# Reading a nanobody interface with molybdopterin oxidoreductase

The target is a bacterial molybdopterin oxidoreductase, or possibly one domain of it: MEKEMICIVCPVGCHISVNTETYEVKGNSCPRGEVYGKEELTAPKRVVTSTVKIKNALDKRCPVKTEKSIPKELNFKLMDELKNIELIAPVKRGDIVIKNVFNTGVDVVVTKDM

The starting nanobody, numbered sequentially like the target, is: QVQLQESGGGLVQAGGSLRLSCAASGRTSDILAMGWFRQAPGKEREFVATVRWIRDRTVYADFVKGRFTLSRDNAKNMVYLQMNSLKPEDTAVYYCGASPYMAGLEDAEFFAYWGQGTQVTVSS

Predicted starting complex, target first:
């Protein structure tokens, strides 16, 4: 069985197909299209929202989120990391709490000035 | 990844001074904090001084008591530890650490990257 999609890694926008059993990719114009097709088939992703501890603020919890989606299976691992983090006010929306979390290229950021 | 290289350690008499340097290379944009920890034989790695890039928060261990000064050169991805009025109890291997976290400046577990260490020996 094959799944059709459009590769978005370059402006060409190749129509590619991925075999759901072998993960063979066809229709790509470059090697990056092959990687793209395999990853889209196998890696559901989502933005994670949560809170961390904060001192010197009216509230004791500070809202945070991943700046972009990350692989869904990393959700519990991220929650465990966040349990051990305590910020100190003031913080500003957009302040990076964790840089490049789990080597995903995605930062965890503050979502509220406190 | 991030690589850290310490330099400036050595042997010095009590009351003397040393300046430690740490250069970061590789994926240095991943660094949110850097600083120094130390480890004497048979002891755990101990917080000395660290600085957070965001809004320049520098923290020192209590035993420093103004004797050490942490500074940085952001353009070169360098931190320096000026150590004055050295005592024999300051003898240890000094490790440069770097952290991808905005928290835990005094906690070695928040530091993901480490150098090989530089020996500081203070004789009486």
């Amino acid at each position: 069985m094959e799944k059709e999609m459009i590769c978005i890694v370059c402006p060409v926008g190749c129509h590619i197909s991925v075999n759901t059993e072998t993960y063979e990719v066809k229709g790509n114009s470059c090697p990056r299209g092959e990687v793209y097709g395999k990853e889209e088939l196998t890696a559901p992703k989502r933005v994670v929202t949560s809170t961390v501890k904060i001192k010197n603020a009216l509230d004791k919890r500070c809202p945070v989120k991943t700046e972009k989606s990350i692989p869904k299976e990393l959700n519990f691992k991220l929650m465990d990391e966040l349990k051990n983090i305590e910020l100190i006010a003031p913080v500003k929306r957009g302040d990076i709490v964790i840089k490049n979390v789990f080597n995903t290229g995605v930062d965890v950021v503050v979502t509220k000035d406190m | 990844q991030v690589q850290l290289q310490e330099s400036g350690g050595g042997l010095v008499q009590a009351g003397g001074s040393l300046r430690l340097s740490c250069a970061a290379s590789g994926r240095t944009s991943d660094i949110l904090a850097m600083g120094w920890f130390r480890q004497a034989p048979g002891k755990e790695r101990e917080f000395v001084a660290t600085v957070r890039w965001i809004r320049d928060r520098t923290v020192y261990a209590d035993f420093v008591k103004g004797r050490f000064t942490l500074s940085r050169d952001n353009a070169k991805n360098m931190v320096y530890l000026q150590m004055n009025s050295l005592k024999p109890e300051d003898t240890a291997v000094y490790y440069c650490g770097a952290s991808p976290y905005m928290a835990g400046l005094e906690d070695a577990e928040f530091f993901a990257y480490w150098g090989q260490g530089t020996q500081v020996t203070v004789s009486s």

Every structure and every effect on binding described here comes from computation, and none has been measured.

## CDR1 and the edges of the interface

Problem: What happens when the binder's CDR1 takes the mutation Asp30→Glu?

Solution: Computed binding goes down, and the starting design remains the reference, the best design so far against which each step is judged. Asp30 forms a hydrogen bond with target Asn100, and so does Glu30. Glutamate keeps the charge and adds a methylene group, but with the same partner before and after, the contacts do not explain the loss.

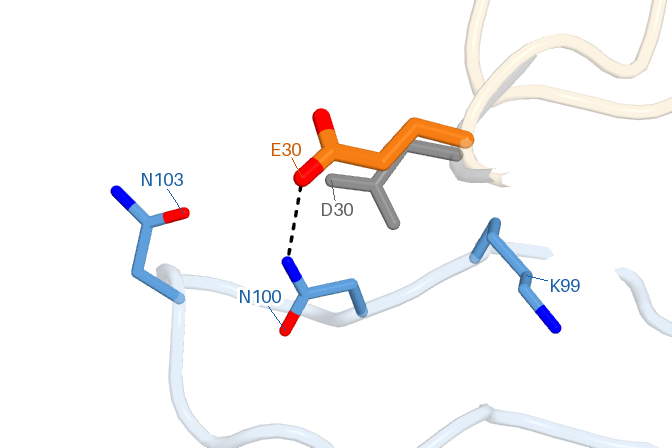
Asp30→Glu is shown with the old side chain in gray, the new one in orange, and target Lys99, Asn100 and Asn103 in blue. These views use one predicted model apiece and draw its polar contacts as dashes; the text counts only contacts that most of the models share.

Problem: How does the binder fare with Glu109→Ala in CDR3?

Solution: It scores above the reference, and Ala109 is carried forward. Neither side chain keeps up a contact with the target, so any explanation is indirect. Removing a negative charge might alter the loop's shape or its longer-range electrostatics.

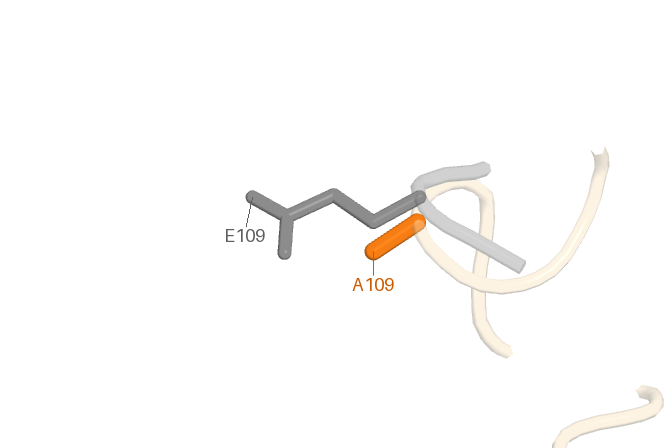
Glu109→Ala is shown with no target residue near enough to draw.

Problem: What should we expect from Arg57→Leu in the binder's CDR2?

Solution: Computed binding is about the same, and the reference keeps Arg57. Both side chains rest against target Ile88. Arginine has a hydrocarbon stem beneath its charged tip, and leucine plausibly offers an equivalent nonpolar surface.

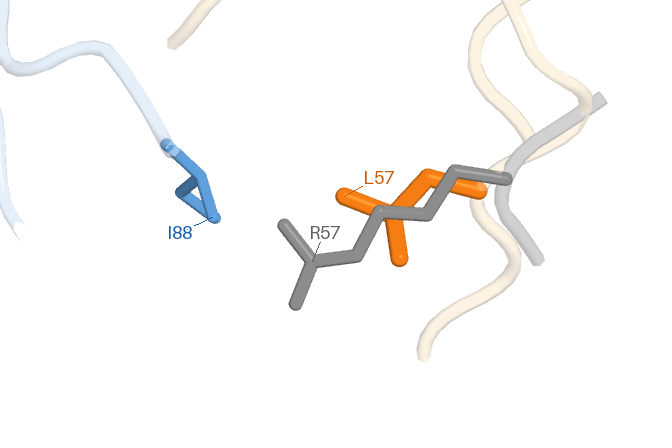
Arg57→Leu is shown beside target Ile88.

## The loops facing target residues 81 to 100

Problem: Suppose the binder takes Ser29→Gln in CDR1 together with Tyr101→Asp in CDR3. Which way does the prediction move?

Solution: The modelled interface deteriorates sharply, and neither mutation is kept. In the reference, Ser29 only grazes target Lys99, whereas Tyr101 hydrogen-bonds to target Glu81 and lies against target Ile85 and Ile98. The variant cannot be placed reliably on the target, so its contacts are unknown.

Aspartate would remove the ring that covers those isoleucines and bring a negative charge toward Glu81. That is a plausible cause, although this step cannot separate the two mutations.

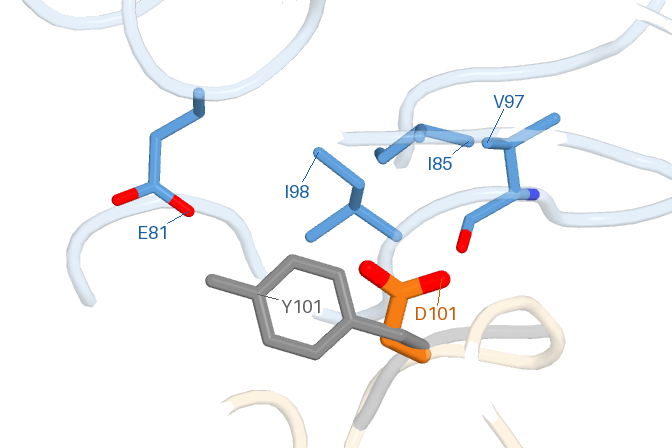
Tyr101→Asp is shown with the variant laid onto the reference pose, near target Glu81, Ile85, Val97 and Ile98.

Problem: What about pairing Ser29→Ala in the binder's CDR1 with Ile54→Asn in CDR2?

Solution: The pair scores far below the reference and is dropped. Ser29 lightly brushes target Lys99, and Ile54 does the same to target Asp95 and Ile96. No dependable arrangement emerges for the variant. Such marginal contacts do not explain so large a loss. Losing the serine hydroxyl or making position 54 polar might disturb a loop, but neither change is tested alone.

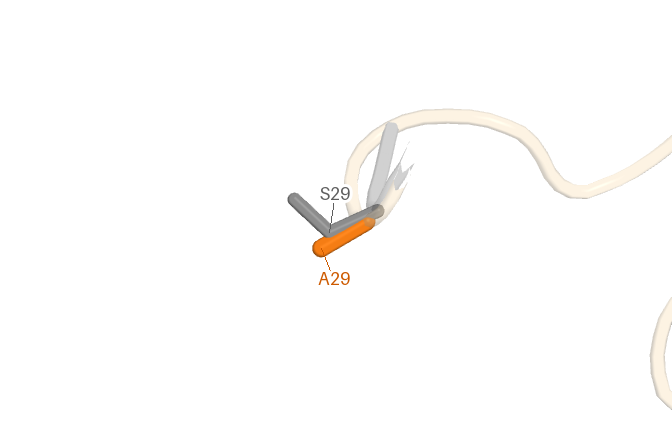
Ser29→Ala is shown without target residues, as none lies close enough.

Problem: What does the binder's Ser29→Trp do by itself?

Solution: It is expected to hurt greatly, so Ser29 stays. Serine makes only glancing contact with target Lys99, yet with tryptophan the binding geometry becomes uncertain. Here the effect does belong to position 29. CDR1 may depend on a small polar residue to hold its shape, an inference that also fits the paired glutamine and alanine variants.

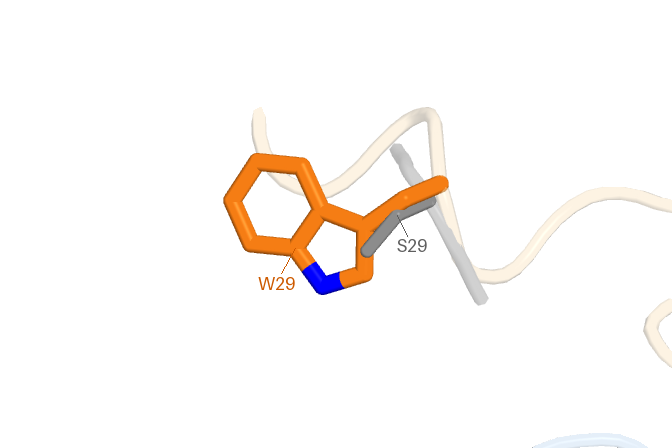
Ser29→Trp is shown with no target residue within drawing range.

Problem: With Ala109 now in the binder, how does Asp30→Glu in CDR1 fare?

Solution: It is again computed to be unfavorable, and the reference is unchanged. Asp30 both hydrogen-bonds to target Asn100 and sits snugly against it, while Glu30 retains only the hydrogen bond. Where aspartate already reaches its partner, extra length may simply loosen the fit.

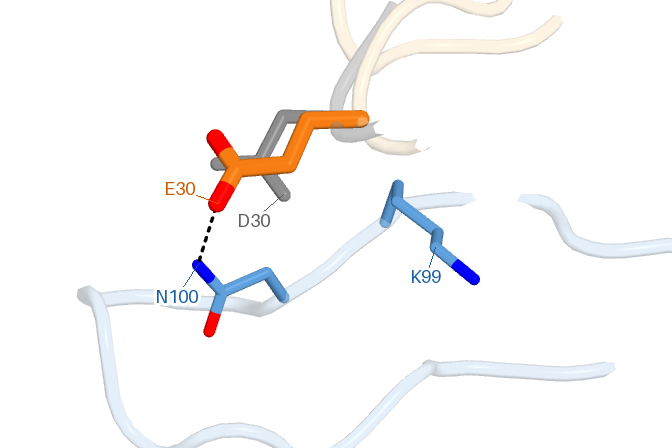
Asp30→Glu is shown next to target Lys99 and Asn100.

Problem: What follows from combining the binder mutations Arg55→Thr in CDR2 and Met102→Val in CDR3?

Solution: Computed binding goes down steeply, and both are discarded. In the reference, Arg55 forms a salt bridge with target Asp95. Met102 nestles among target Leu87, Asp95, Ile96 and Val97, and its backbone hydrogen-bonds to that of Val97. The variant's placement is too uncertain to assign contacts.

Threonine cannot make a salt bridge, and short, branched valine lacks methionine's flexible reach. Either change could account for the result, or both could contribute.

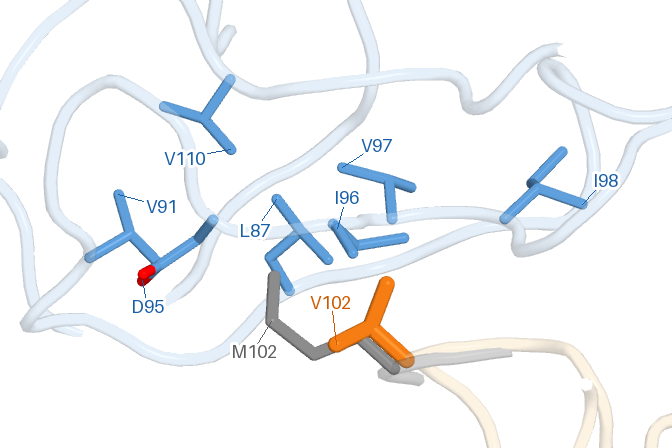
Met102→Val is shown with the variant superimposed on the reference pose, among target residues including Leu87, Asp95, Ile96 and Val97.

Problem: How does the interface respond to Leu32→Tyr in the binder's CDR1?

Solution: The variant scores far below the reference, which keeps Leu32. Leucine presses against target Ile96 and Lys99, suiting both the isoleucine and the nonpolar stem of the lysine. With tyrosine, no trustworthy complex is predicted. The site probably needs leucine's particular shape, which a longer, rigid ring with a hydroxyl cannot reproduce.

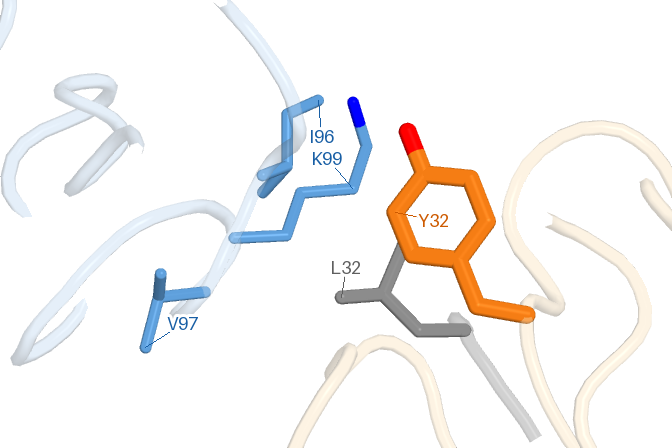
Leu32→Tyr is shown alongside target Ile96, Val97 and Lys99.

Problem: And what if the binder takes Leu32→Ile in CDR1 with Ala103→Val in CDR3?

Solution: This combination is computed to be strongly unfavorable and is not kept. Leu32 lies against target Ile96 and Lys99, while Ala103 just skims target Ile85, Glu86 and Leu87. The new contacts cannot be read because the variant has no reliable placement.

Isoleucine matches leucine in size but branches nearer the backbone, so shape could again matter. Valine could also crowd the target where alanine fits. The blame cannot be assigned to either alone.

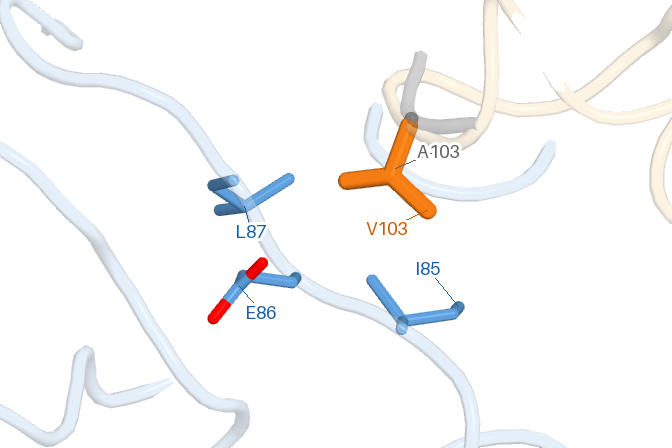
Ala103→Val is shown with the variant overlaid on the reference pose, beside target Ile85, Glu86 and Leu87.

## Along target residues 84 to 90

Problem: What is the effect of Gly104→Asn in the binder's CDR3?

Solution: The modelled interface improves, and this design becomes the reference. Gly104 has no lasting target contact. Asn104 hydrogen-bonds to the backbone of target Asn84 and Glu86, rests against target Ile85, and also pairs its own backbone with that of Glu86. An amide can both donate and accept hydrogen bonds, which suits an exposed stretch of backbone.

Elsewhere, binder Arg52 gains hydrogen bonds to the backbone of target Ile88 and Pro90. Binder Asp30 loses its hydrogen bond and close fit with target Asn100, and binder Met102 loses its packing with target Leu87. The new interactions appear to outweigh these losses.

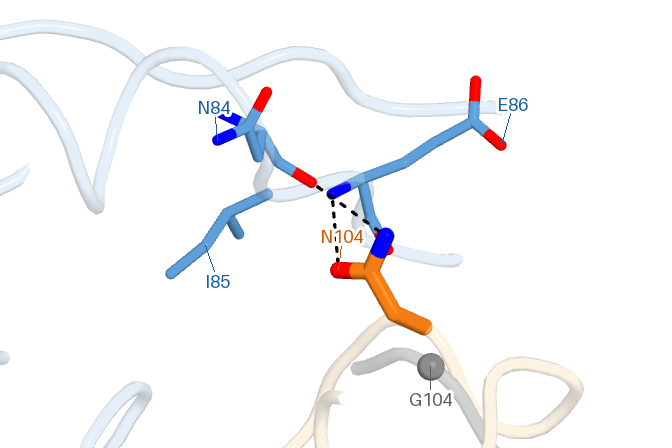
Gly104→Asn is shown with target Asn84, Ile85 and Glu86.

Problem: Where does Val59→Trp in the binder's CDR2 leave the design?

Solution: It scores below the reference, so Val59 is retained. Valine scarcely reaches target Ile88, whereas tryptophan settles against it. Binder Asp30 also regains its hydrogen bond to target Asn100, and binder Ala103 now rests on target Leu87.

However, binder Arg52 loses its bonds to the backbone of target Ile88 and Pro90, and binder Asn104 loses its backbone pairing with target Glu86. The large ring seems to shift the binder, gaining nonpolar contact at the expense of more valuable hydrogen bonds.

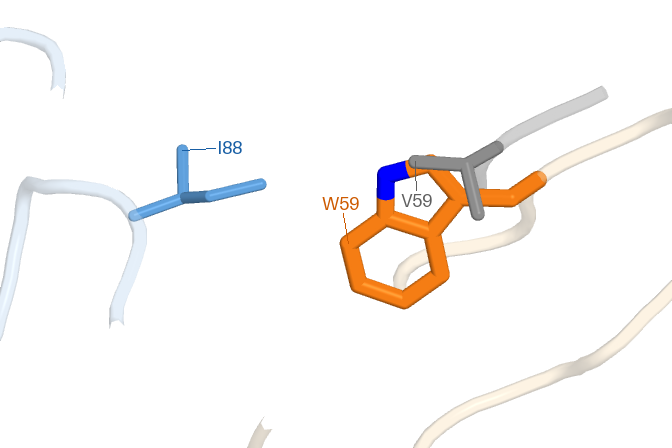
Val59→Trp is shown next to target Ile88.

## CDR2 and the neighboring loops

Problem: What happens when the binder's Asp30→Glu in CDR1 comes with Trp53→Phe in CDR2?

Solution: Computed binding goes up, and both mutations enter the reference. Before this step, Asp30 makes only faint contact with target Lys99 and Asn100; Glu30 restores the hydrogen bond to Asn100. Neither aromatic residue at position 53 has a persistent target contact.

Glutamate's length may be useful now that aspartate falls short, which would fit its poorer showing when aspartate could make the bond. Phe53 might instead act indirectly, however, so the credit belongs to the pair.

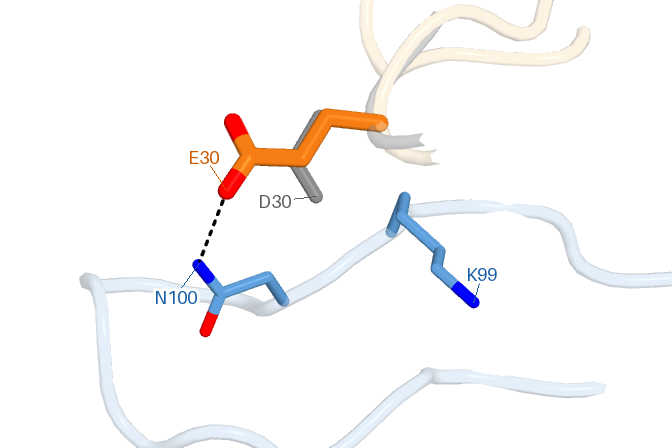
Asp30→Glu is shown near target Lys99 and Asn100.

Problem: In this reference, what does Arg57→Leu do in the binder's CDR2?

Solution: The variant scores about level with the reference, and Arg57 stays. Arginine here hydrogen-bonds to the backbone of target Ala89. Leucine gives that up and leans on target Ile88, while binder Ile54 gains contact with target Asp95. The exchange of a polar bond for packing appears roughly even.

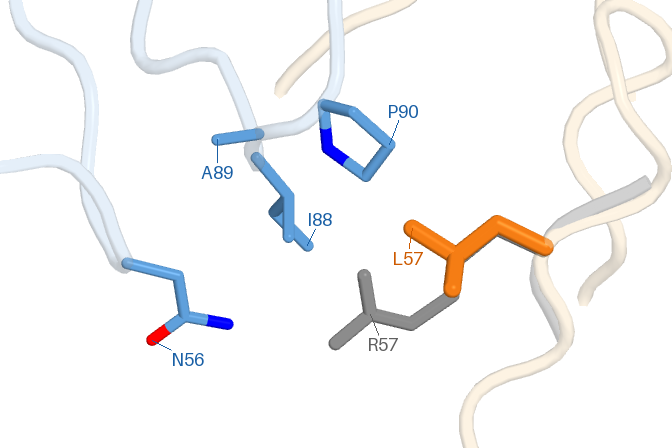
Arg57→Leu is shown with target Asn56, Ile88, Ala89 and Pro90.

Problem: How does Ala112→Gly in the binder's CDR3 affect the prediction?

Solution: The modelled interface is essentially unchanged, and the reference keeps Ala112. Neither residue engages the target consistently. Glycine removes a methyl group and frees the backbone, apparently with little consequence here.

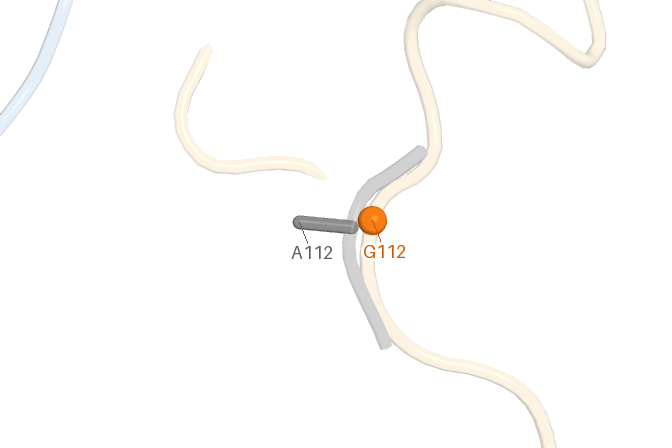
Ala112→Gly is shown with no target residue close enough to appear.

Problem: What would you predict for Arg55→Met in the binder's CDR2?

Solution: It is expected to hurt severely, so Arg55 is retained. Arginine forms a salt bridge with target Asp95 and lies against target Lys92, despite their shared positive charge. Methionine contacts target Pro90 and Lys92 and removes that repulsion, but loses the salt bridge. The hydrogen bonds from binder Glu30 to target Asn100 and from binder Arg57 to the backbone of target Ala89 also disappear.

The salt bridge probably helps position the binder and is worth more than the nearby lysine costs. That reading also fits the earlier pair containing Arg55→Thr.

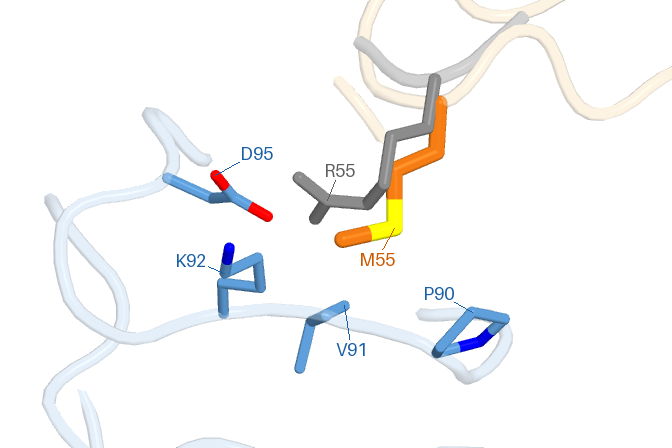
Arg55→Met is shown among target Pro90, Val91, Lys92 and Asp95.

## The whole interface

The best design carries Asp30→Glu, Trp53→Phe, Gly104→Asn and Glu109→Ala. It scores far above the starting nanobody, and its interface is predicted with confidence.

Its sequence is: QVQLQESGGGLVQAGGSLRLSCAASGRTSEILAMGWFRQAPGKEREFVATVRFIRDRTVYADFVKGRFTLSRDNAKNMVYLQMNSLKPEDTAVYYCGASPYMANLEDAAFFAYWGQGTQVTVSS

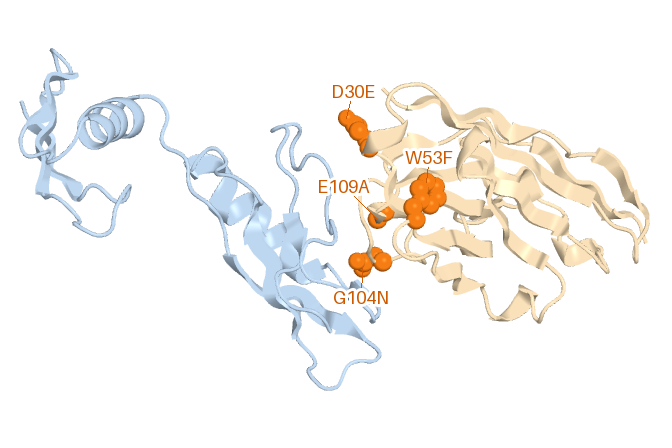
The final complex is shown with the target in pale blue, the binder in pale orange, and side chains that differ from the start as orange spheres.

The predictions favor a binder that hydrogen-bonds to the target's backbone while covering nearby nonpolar side chains. In CDR3, Pro100 and Met102 pair backbone to backbone with target Lys99 and Val97, and Met102 spreads its flexible side chain over target residues 95 to 97. Binder Tyr101 offers a ring to target Ile85 and Ile98 and a hydrogen bond to Glu81. Binder Asn104 supplies an amide for the backbone of target Asn84 and Glu86, with binder Phe110 resting against Asn84.

In the other loops, they favor a positive Arg55 facing target Asp95, Arg52 reaching the backbone of target Ile88 and Pro90, and leucine at position 32 against target Ile96 and Lys99. Binder position 30 suits an acidic side chain that reaches target Asn100, with the preferred length apparently depending on the rest of the design. Position 57 accepts arginine or leucine, position 112 alanine or glycine, and position 109 does better with alanine than glutamate.

The predictions argue against large rings at binder positions 29, 32 and 59, and against removing the charge at 55. Less certainly, because each comes with a second mutation, they also disfavor Gln29, Ala29, Ile32, Asn54, Asp101, Val102 and Val103 in the binder.